# Tuning an antibody Fv against a Deinococcus N-acetyltransferase domain

The starting design is an antibody Fv modelled against an N-acetyltransferase domain-containing protein from Deinococcus.

Target: MLRRHWLTVMAGVGPDFLRLGIEEDGRLIGYTDLADLTRTSGEFGIALGDPAAWGQGRGTRAGRLMLAHAFGPLGLLEVRAEVHAPNARSHALMRRLGFVRAGEGEPDLYRGERVPVWRYHLTRDAFTF

Starting Fv: VH: QVQLLESGAVLARPGTSVKISCKASGFTFNFPNAHWVKQRPGQGLEWIGGNYQQTGEIMYDPKFQGRVTITADTSTSTVFMELSSLRSEDTAVYYCARAFLLTLGYWGQGTLVTVSS VL: DIQMTQSPSSLSASVGDRVTITCKASQDIEDYLSWYQQKPEKAPKSLIYYTIFLSDGVPSRFSGSGSGTDYTLTISSLQPEDFATYYCLQLLSNPLTFGGGTKVEIK

Predicted starting complex, target first:
């Protein structure tokens, strides 16, 4: 089991939901999850709670581990994500993980303001390096 | 069933060129994300270059000093590698491989190129 | 360029043995490490992707581990069909670079 990545399955596992803790040196620094899981699809999410972890590639590493799990062991054919339009860091992460823009979602609150939401999509066949 | 089929063995003289094809079948997508790998007799594997179809980028190992050209024909799901100014050390098996799940997941059967005077 | 140092270059083992092969990268490769098996006169076959995940059809006796610069392929109980040459590959940056290979032979 890899000690530097994500070593702990979170207790919040259900038939349509999977959340994994992101650990570095034994310390929890965030979460990544798959929501609305079916046998073939899910919605990817990630959150880094420690500001010190931002901008050091940890989101990319953790996200890629979750996607490798999603497309490999879980056998998903597609994964989607939603990002608020002003959230430049999350858009950059989506691009680094290989997601492509697939349209707009319902407007949502972002820092107290209703903003557009971008939809992203990634297929198993497109998940590569 | 996914397969990568390479073109047949080549006997070539030094200083000439060879062009190898790699046709993908069993995929439902329009073009492969293909890489080329060299293996000299009794030797290890060496990456030559890759065609990153999503971005249109083609990347090469500098060791081939501009002697290699990778191209693709998306209408036929075929990728090509042309190696020019052939030398005796270019005698090798050349594999095409397709990237999948953060690995070279699918491999062609290999094309033997023999360079002799 | 990222150098991959694979060891040992060869080993002899018996059926049922536990086999361990290592690759060391010259810099952190962020788990972008794959493993391949190659038998004589055959194309390589993908074994493990992203350090730990088994490729389709690969038996559970194969496992991968490691992080940063140090990576390991383990065969928990060697079988007759496992006598082959094994390679690692880093996929973090171009040029992609293979380890030198490990030939696993019958003792």
């Amino acid at each position: 089991m890899l000690r530097r990545h994500w070593l702990t399955v979170m207790a919040g596992v259900g038939p349509d939901f999977l959340r994994l803790g992101i650990e570095e040196d034994g310390r929890l620094i965030g979460y990544t999850d798959l929501a609305d899981l079916t046998r073939t699809s899910g919605e990817f999410g990630i959150a880094l709670g420690d500001p010190a972890a931002w901008g050091q590639g940890r989101g990319t590493r953790a996200g890629r581990l979750m996607l490798a799990h999603a497309f490999g062991p879980l056998g998903l054919l597609e994964v989607r994500a939603e990002v608020h339009a002003p959230n430049a860091r999350s858009h950059a992460l989506m691009r680094r993980l290989g997601f492509v823009r697939a349209g707009e979602g319902e407007p949502d609150l972002y820092r107290g303001e209703r903003v557009p939401v971008w939809r992203y999509h990634l297929t198993r066949d497109a998940f590569t390096f | 069933q996914v397969q990568l089929l390479e073109s047949g063995a080549v006997l070539a003289r030094p200083g000439t060129s060879v062009k190898i094809s790699c046709k993908a079948s069993g995929f439902t997508f329009n073009f492969p994300n293909a890489h080329w790998v060299k293996q000299r007799p009794g030797q290890g594997l060496e990456w030559i270059g890759g065609n990153y179809q999503q971005t249109g980028e083609i990347m090469y190992d500098p060791k081939f000093q501009g002697r290699v050209t990778i191209t693709a024909d998306t209408s036929t799901s075929t990728v090509f590698m042309e190696l020019s100014s052939l030398r005796s050390e270019d005698t090798a098996v050349y594999y095409c491989a397709r990237a999948f799940l953060l690995t070279l997941g699918y491999w062609g059967q290999g094309t033997l190129v023999t360079v002799s005077s | 360029d990222i150098q991959m140092t694979q060891s040992p270059s060869s080993l002899s083992a018996s059926v049922g043995d536990r086999v361990t092969i290592t690759c060391k990268a010259s810099q952190d490769i962020e788990d972008y490490l794959s493993w391949y098996q190659q038998k004589p006169e055959k194309a390589p076959k993908s074994l493990i992707y992203y350090t730990i995940f088994l490729s389709d059809g690969v038996p559970s006796r194969f496992s991968g581990s490691g992080s940063g610069t140090d990576y390991t392929l383990t065969i928990s109980s060697l079988q007759p069909e496992d006598f082959a040459t094994y390679y690692c590959l880093q996929l973090l940056s171009n040029p992609l670079t293979f380890g030198g290979g490990t030939k696993v032979e019958i003792k």

H: and L: mark the binder's heavy and light chains, each numbered sequentially, and unprefixed residues are the target's. CDR-H3 lies along the target's C-terminal tail, whose Phe129 sits among side chains from both antibody chains. CDR-L1 and CDR-L2 cover the helix carrying Arg61, Arg64, Leu65 and Ala68.

All structures and binding outcomes here are computed, not measured in a laboratory. Each candidate is compared with the parent, the best design so far.

## 1. H:Leu102 and L:Tyr49

This candidate has isoleucine in place of H:Leu102, which contacts Arg64 and Phe127 through Phe129, and phenylalanine in place of L:Tyr49, which hydrogen-bonds to the Ala68 backbone. It is predicted to underperform the parent badly.

No reliable pose emerges. Branching near the CDR-H3 backbone or losing the hydroxyl could be responsible.

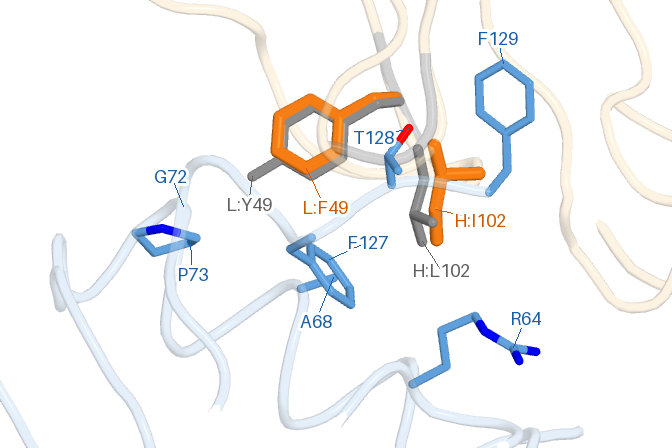
H:Ile102 and L:Phe49 overlaid on the parent's pose near Arg64, Ala68 and Phe127 through Phe129, with old side chains gray, new ones orange and the target blue. In every panel, a dashed line is a polar contact in that particular model; the description keeps to bonds found in a majority of the models.

## 2. H:Ala99

Given lysine in place of H:Ala99, which rests against Phe129, the binder is expected to bind far worse.

The model cannot place the complex with confidence. A long, charged side chain probably has no room beside that ring.

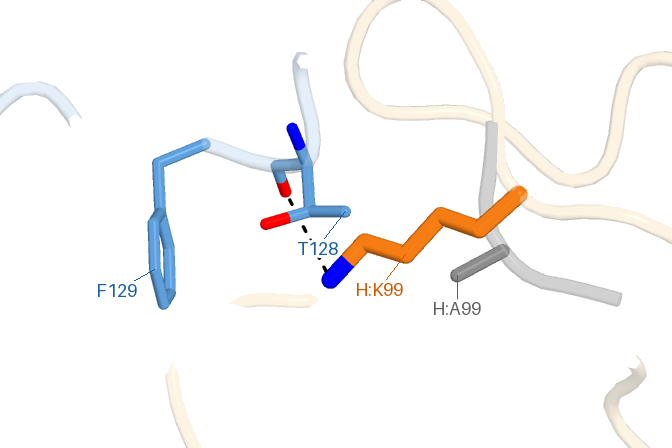
Lysine in place of H:Ala99, with Thr128 and Phe129.

## 3. H:Gln53 and H:Phe100

Here arginine goes in place of H:Gln53, which has no consistent contact, and glutamate in place of H:Phe100, which leans on Arg124. With both, the binder is predicted to hold the target more firmly, so this becomes the parent.

H:Arg53 forms a salt bridge with Asp125, and H:Glu100 forms one with Arg124. Matching these charges plausibly outweighs the lost contacts, including L:Tyr49's hydrogen bond.

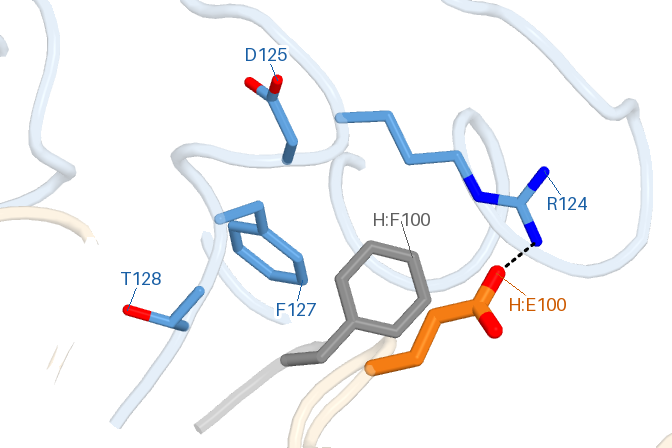
Glutamate in place of H:Phe100, with Arg124 and Asp125.

## 4. L:Asp31 and L:Leu91

The mutations are glutamate in place of L:Asp31, which has no steady partner, and alanine in place of L:Leu91, which touches Phe129. The modelled interaction is stronger, and both carry forward.

The longer acid forms a salt bridge with Arg61. L:Ala91 still meets Phe129 and may let the tail settle, since H:Leu101 regains a backbone hydrogen bond with Phe127. Neither mutation is tested alone.

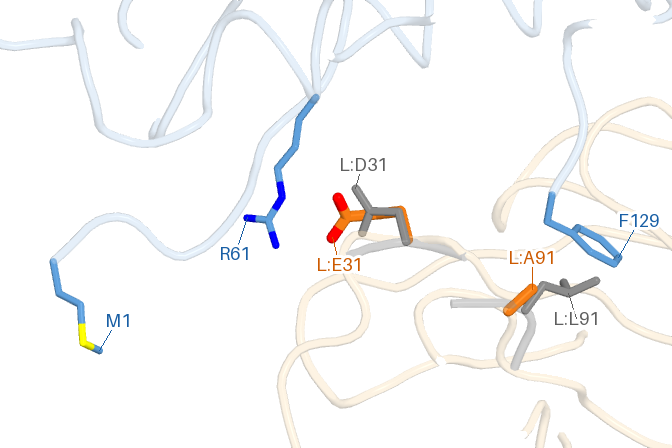
L:Glu31 and L:Ala91, with Met1, Arg61 and Phe129.

## 5. H:Arg53 and L:Glu31

H:Arg53 now lies against Ala126, Thr128 and Phe129, sharing a backbone hydrogen bond with the last, while L:Glu31 pairs with Arg61. Proline in place of H:Arg53 and aspartate in place of L:Glu31 make a poorer predicted binder.

Proline loses those tail contacts, and aspartate keeps the salt bridge without the packing. H:Glu100 also ends up near the like-charged Asp125. A distorted CDR-H2 or the shorter acid could explain the decline.

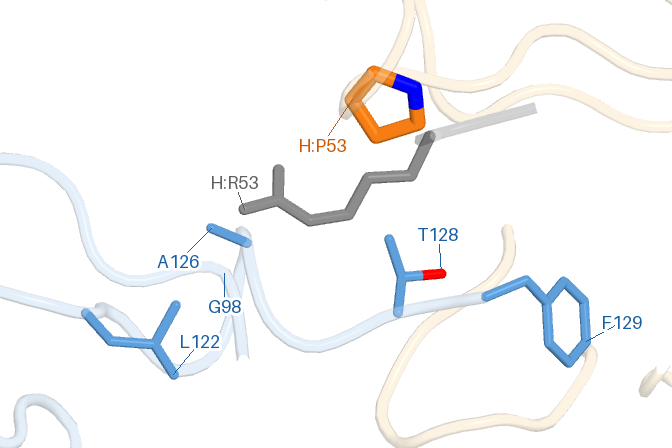
Proline in place of H:Arg53, with Ala126, Thr128 and Phe129.

## 6. H:Arg53

With alanine in place of H:Arg53, the same tail-contacting residue, the binder is predicted to perform like the parent, which stays.

Alanine only grazes Asp125, Thr128 and Phe129, so the arginine side chain seems dispensable. That hints, without proving it, that H:Glu100 mattered more in candidate 3.

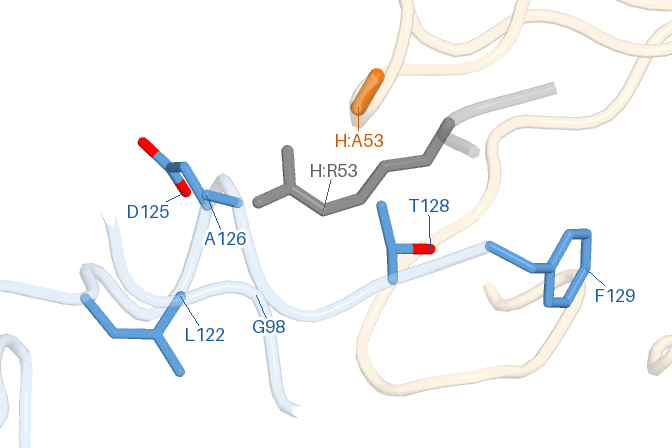
Alanine in place of H:Arg53, with Asp125, Thr128 and Phe129.

## 7. H:Leu102 and L:Tyr49

H:Leu102 sits against Phe127 and Thr128, while L:Tyr49 brushes Ala68, Gly72 and Pro73. Given methionine in place of H:Leu102 and isoleucine in place of L:Tyr49, the binder is predicted to bind worse.

Methionine adds a Phe129 contact, but isoleucine has no consistent partner. The contacts don't clearly explain this result.

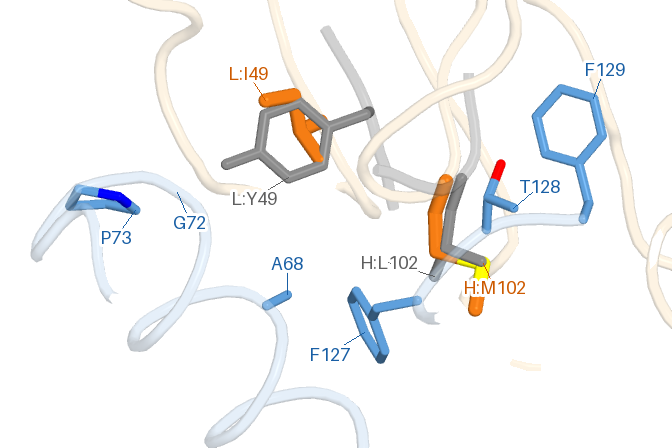
H:Met102 and L:Ile49, with Ala68, Gly72, Pro73 and Phe127 through Phe129.

## 8. H:Arg53 and L:Tyr32

This candidate puts lysine in place of H:Arg53, beside the tail, and tryptophan in place of L:Tyr32, which stacks against and hydrogen-bonds to Arg64. It is expected to hold the target about as firmly, and the parent stays.

Lysine keeps only Thr128. Tryptophan loses the hydrogen bond but spans Arg64 and Phe129, perhaps an even trade.

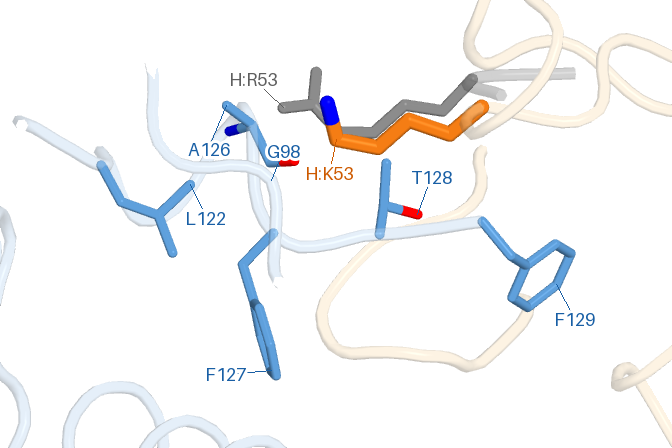
Lysine in place of H:Arg53, with Ala126, Thr128 and Phe129.

## 9. L:Tyr50

Valine in place of L:Tyr50, which covers Arg64, Leu65 and Ala68, makes the predicted interaction stronger. This is the new parent.

Valine keeps Arg64 and Ala68. L:Tyr32 swaps its Arg64 hydrogen bond for contact with Phe129, and L:Glu30 gains a backbone hydrogen bond to Arg64. Less bulk probably lets the light chain seat better against the helix.

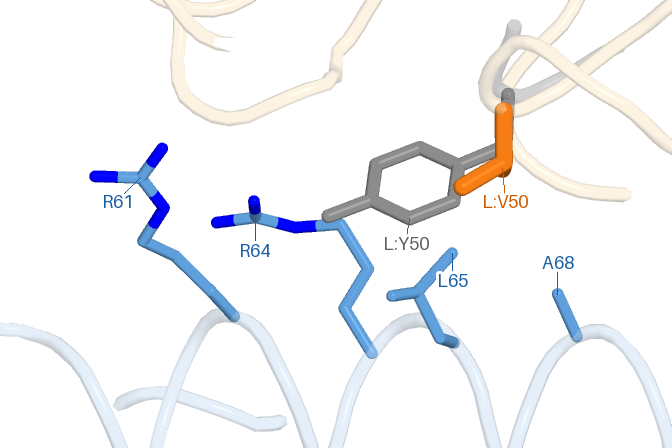
Valine in place of L:Tyr50, with Arg64, Leu65 and Ala68.

## 10. H:Thr103 and L:Phe53

H:Thr103 just reaches Phe129, while L:Phe53 spreads across Leu65, Ala68, His69 and Pro73. Valine in place of H:Thr103 and isoleucine in place of L:Phe53 give a poorer binder in the model.

Valine remains marginal, and isoleucine keeps only Ala68 and Pro73. This patch probably suits a broad ring, although the threonine's hydroxyl could matter too.

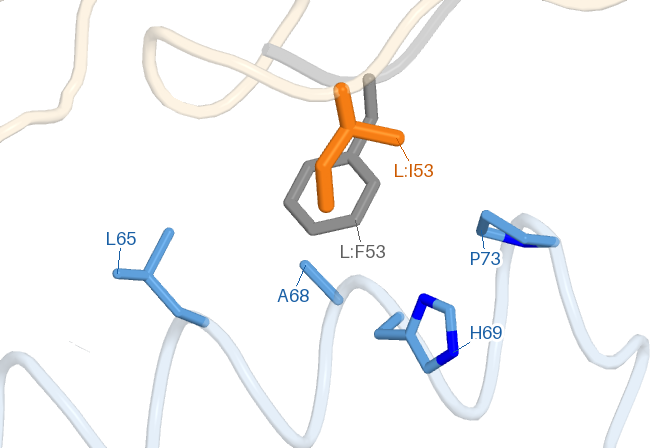
Isoleucine in place of L:Phe53, with Leu65, Ala68, His69 and Pro73.

## 11. H:Leu104

With tryptophan in place of H:Leu104, another neighbor of Phe129, the binder is predicted to underperform the parent.

Tryptophan still touches Phe129, so lost contact is no explanation. The indole may crowd the pocket.

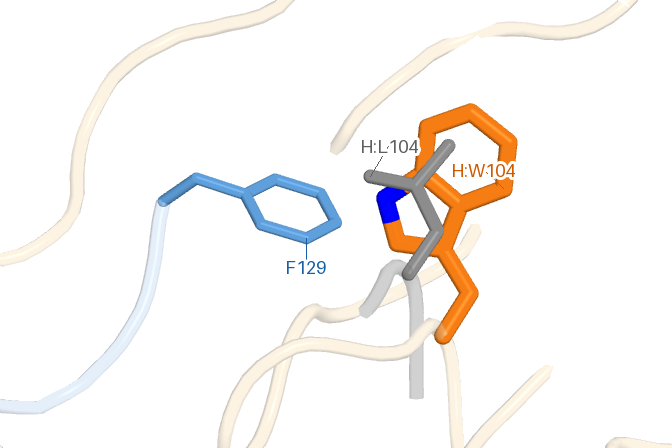
Tryptophan in place of H:Leu104, with Phe129.

## 12. H:Leu102 and L:Val50

H:Leu102 contacts Arg64, Phe127 and Thr128, and L:Val50 contacts Arg64 and Ala68. Given proline in place of H:Leu102 and asparagine in place of L:Val50, the binder is expected to bind far worse.

Proline keeps only Phe127 and asparagine only Ala68, while H:Ala99 loses its backbone hydrogen bond to Thr128. Proline may bend CDR-H3, and a polar amide may suit the helix's nonpolar patch poorly.

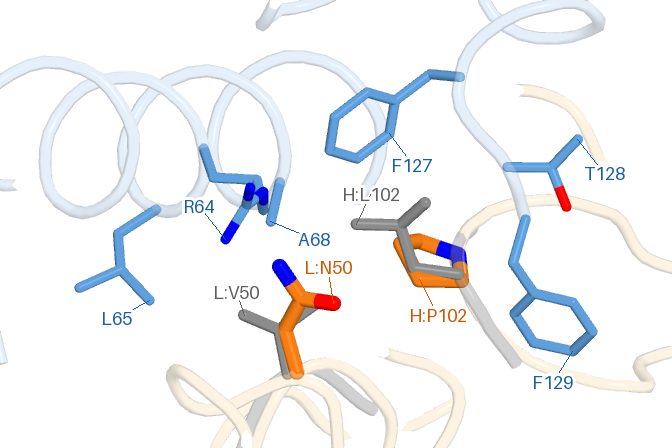
H:Pro102 and L:Asn50, with Arg64, Ala68, Phe127 and Thr128.

## 13. H:Leu104 and L:Leu92

Here proline goes in place of H:Leu104, against Phe129, and tyrosine in place of L:Leu92, which skims Arg64. The binder is predicted to hold the target far less firmly.

There is no trustworthy pose to inspect. Proline might deform the pocket, or tyrosine might crowd Arg64.

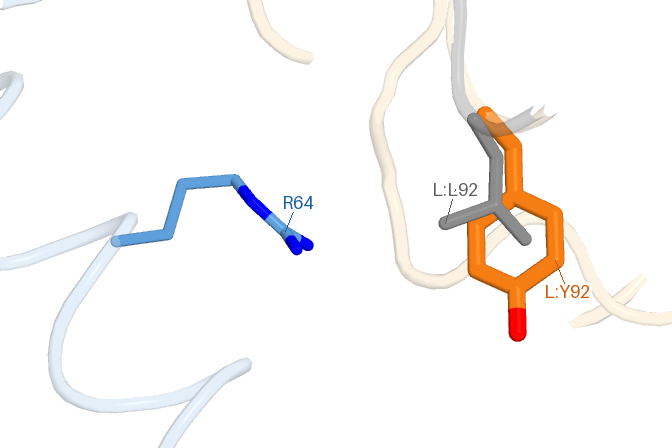
Tyrosine in place of L:Leu92, overlaid on the parent's pose with Arg64.

## 14. L:Val50

Tryptophan in place of L:Val50, which meets Arg64 and Ala68, makes the computed interaction much weaker.

The ring reaches Leu65, as tyrosine did, but the gains of candidate 9 at L:Glu30 and L:Tyr32 vanish, along with H:Ala99's hydrogen bond. Bulk here apparently costs contacts elsewhere.

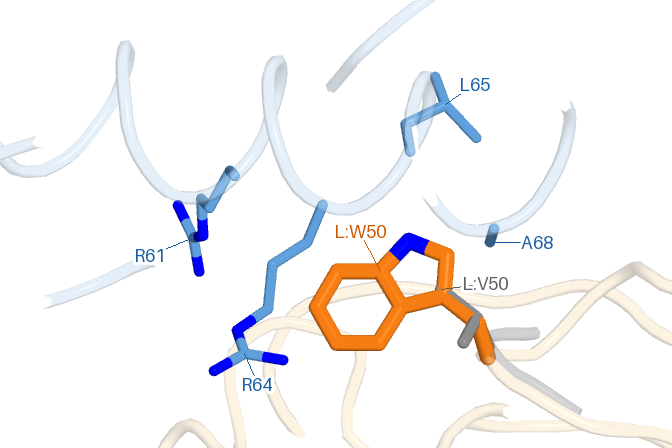
Tryptophan in place of L:Val50, with Arg64, Leu65 and Ala68.

## 15. H:Leu101 and L:Tyr32

H:Leu101 touches Phe71 and Arg124 and pairs backbones with Phe127, while L:Tyr32 spans Arg64 and Phe129. Valine in place of H:Leu101 and phenylalanine in place of L:Tyr32 make a poorer predicted binder.

Valine keeps those contacts, but phenylalanine loses Phe129, and H:Ala99's hydrogen bond disappears. Either mutation may have shifted the tail.

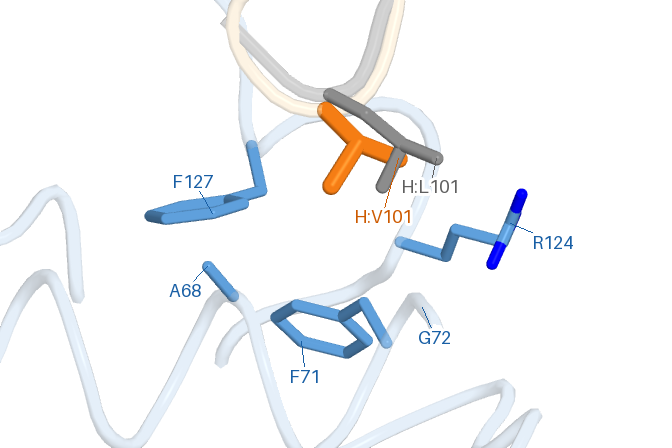
Valine in place of H:Leu101, with Phe71, Arg124 and Phe127.

## The best design and what the target wants

Candidate 9 is the best overall, with a confidently modelled interface and far better predicted binding than the start. It carries H:Arg53, H:Glu100, L:Glu31, L:Val50 and L:Ala91.

Final Fv: VH: QVQLLESGAVLARPGTSVKISCKASGFTFNFPNAHWVKQRPGQGLEWIGGNYRQTGEIMYDPKFQGRVTITADTSTSTVFMELSSLRSEDTAVYYCARAELLTLGYWGQGTLVTVSS VL: DIQMTQSPSSLSASVGDRVTITCKASQDIEEYLSWYQQKPEKAPKSLIYVTIFLSDGVPSRFSGSGSGTDYTLTISSLQPEDFATYYCLQALSNPLTFGGGTKVEIK

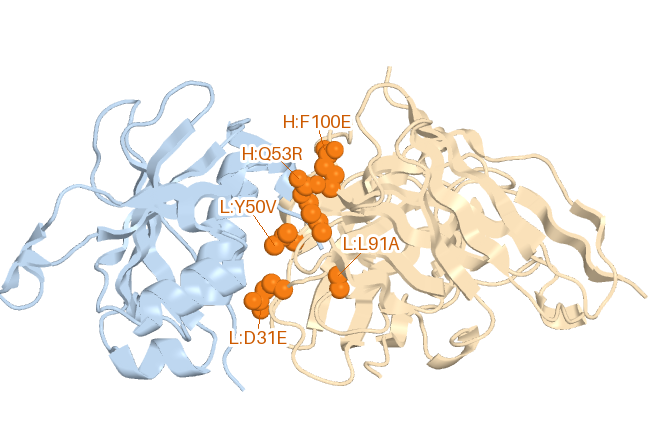
The final complex, with the target pale blue, the binder pale orange and the side chains that differ from the start as orange spheres.

The predictions favor a snug pocket for Phe129, lined by H:His35, H:Tyr52, H:Ala99, H:Leu104, L:Tyr32, L:Ala91 and L:Leu96. They also favor keeping H:Leu101 and H:Leu102 along the tail, though these were only mutated alongside other positions.

The target's arginines appear to want acids, with H:Glu100 facing Arg124 and L:Asp28, L:Glu30 and L:Glu31 facing Arg61 and Arg64. Along the helix, the model prefers compact, nonpolar L:Val50 and seemingly the broad ring of L:Phe53. H:Arg53 is more forgiving and accepts alanine.

On these predictions, avoid a long charged residue at H:99 and bulky rings at L:50 or H:104. Be wary too of proline in the heavy-chain loops, since every candidate introducing one fared worse, though each also carried a second mutation.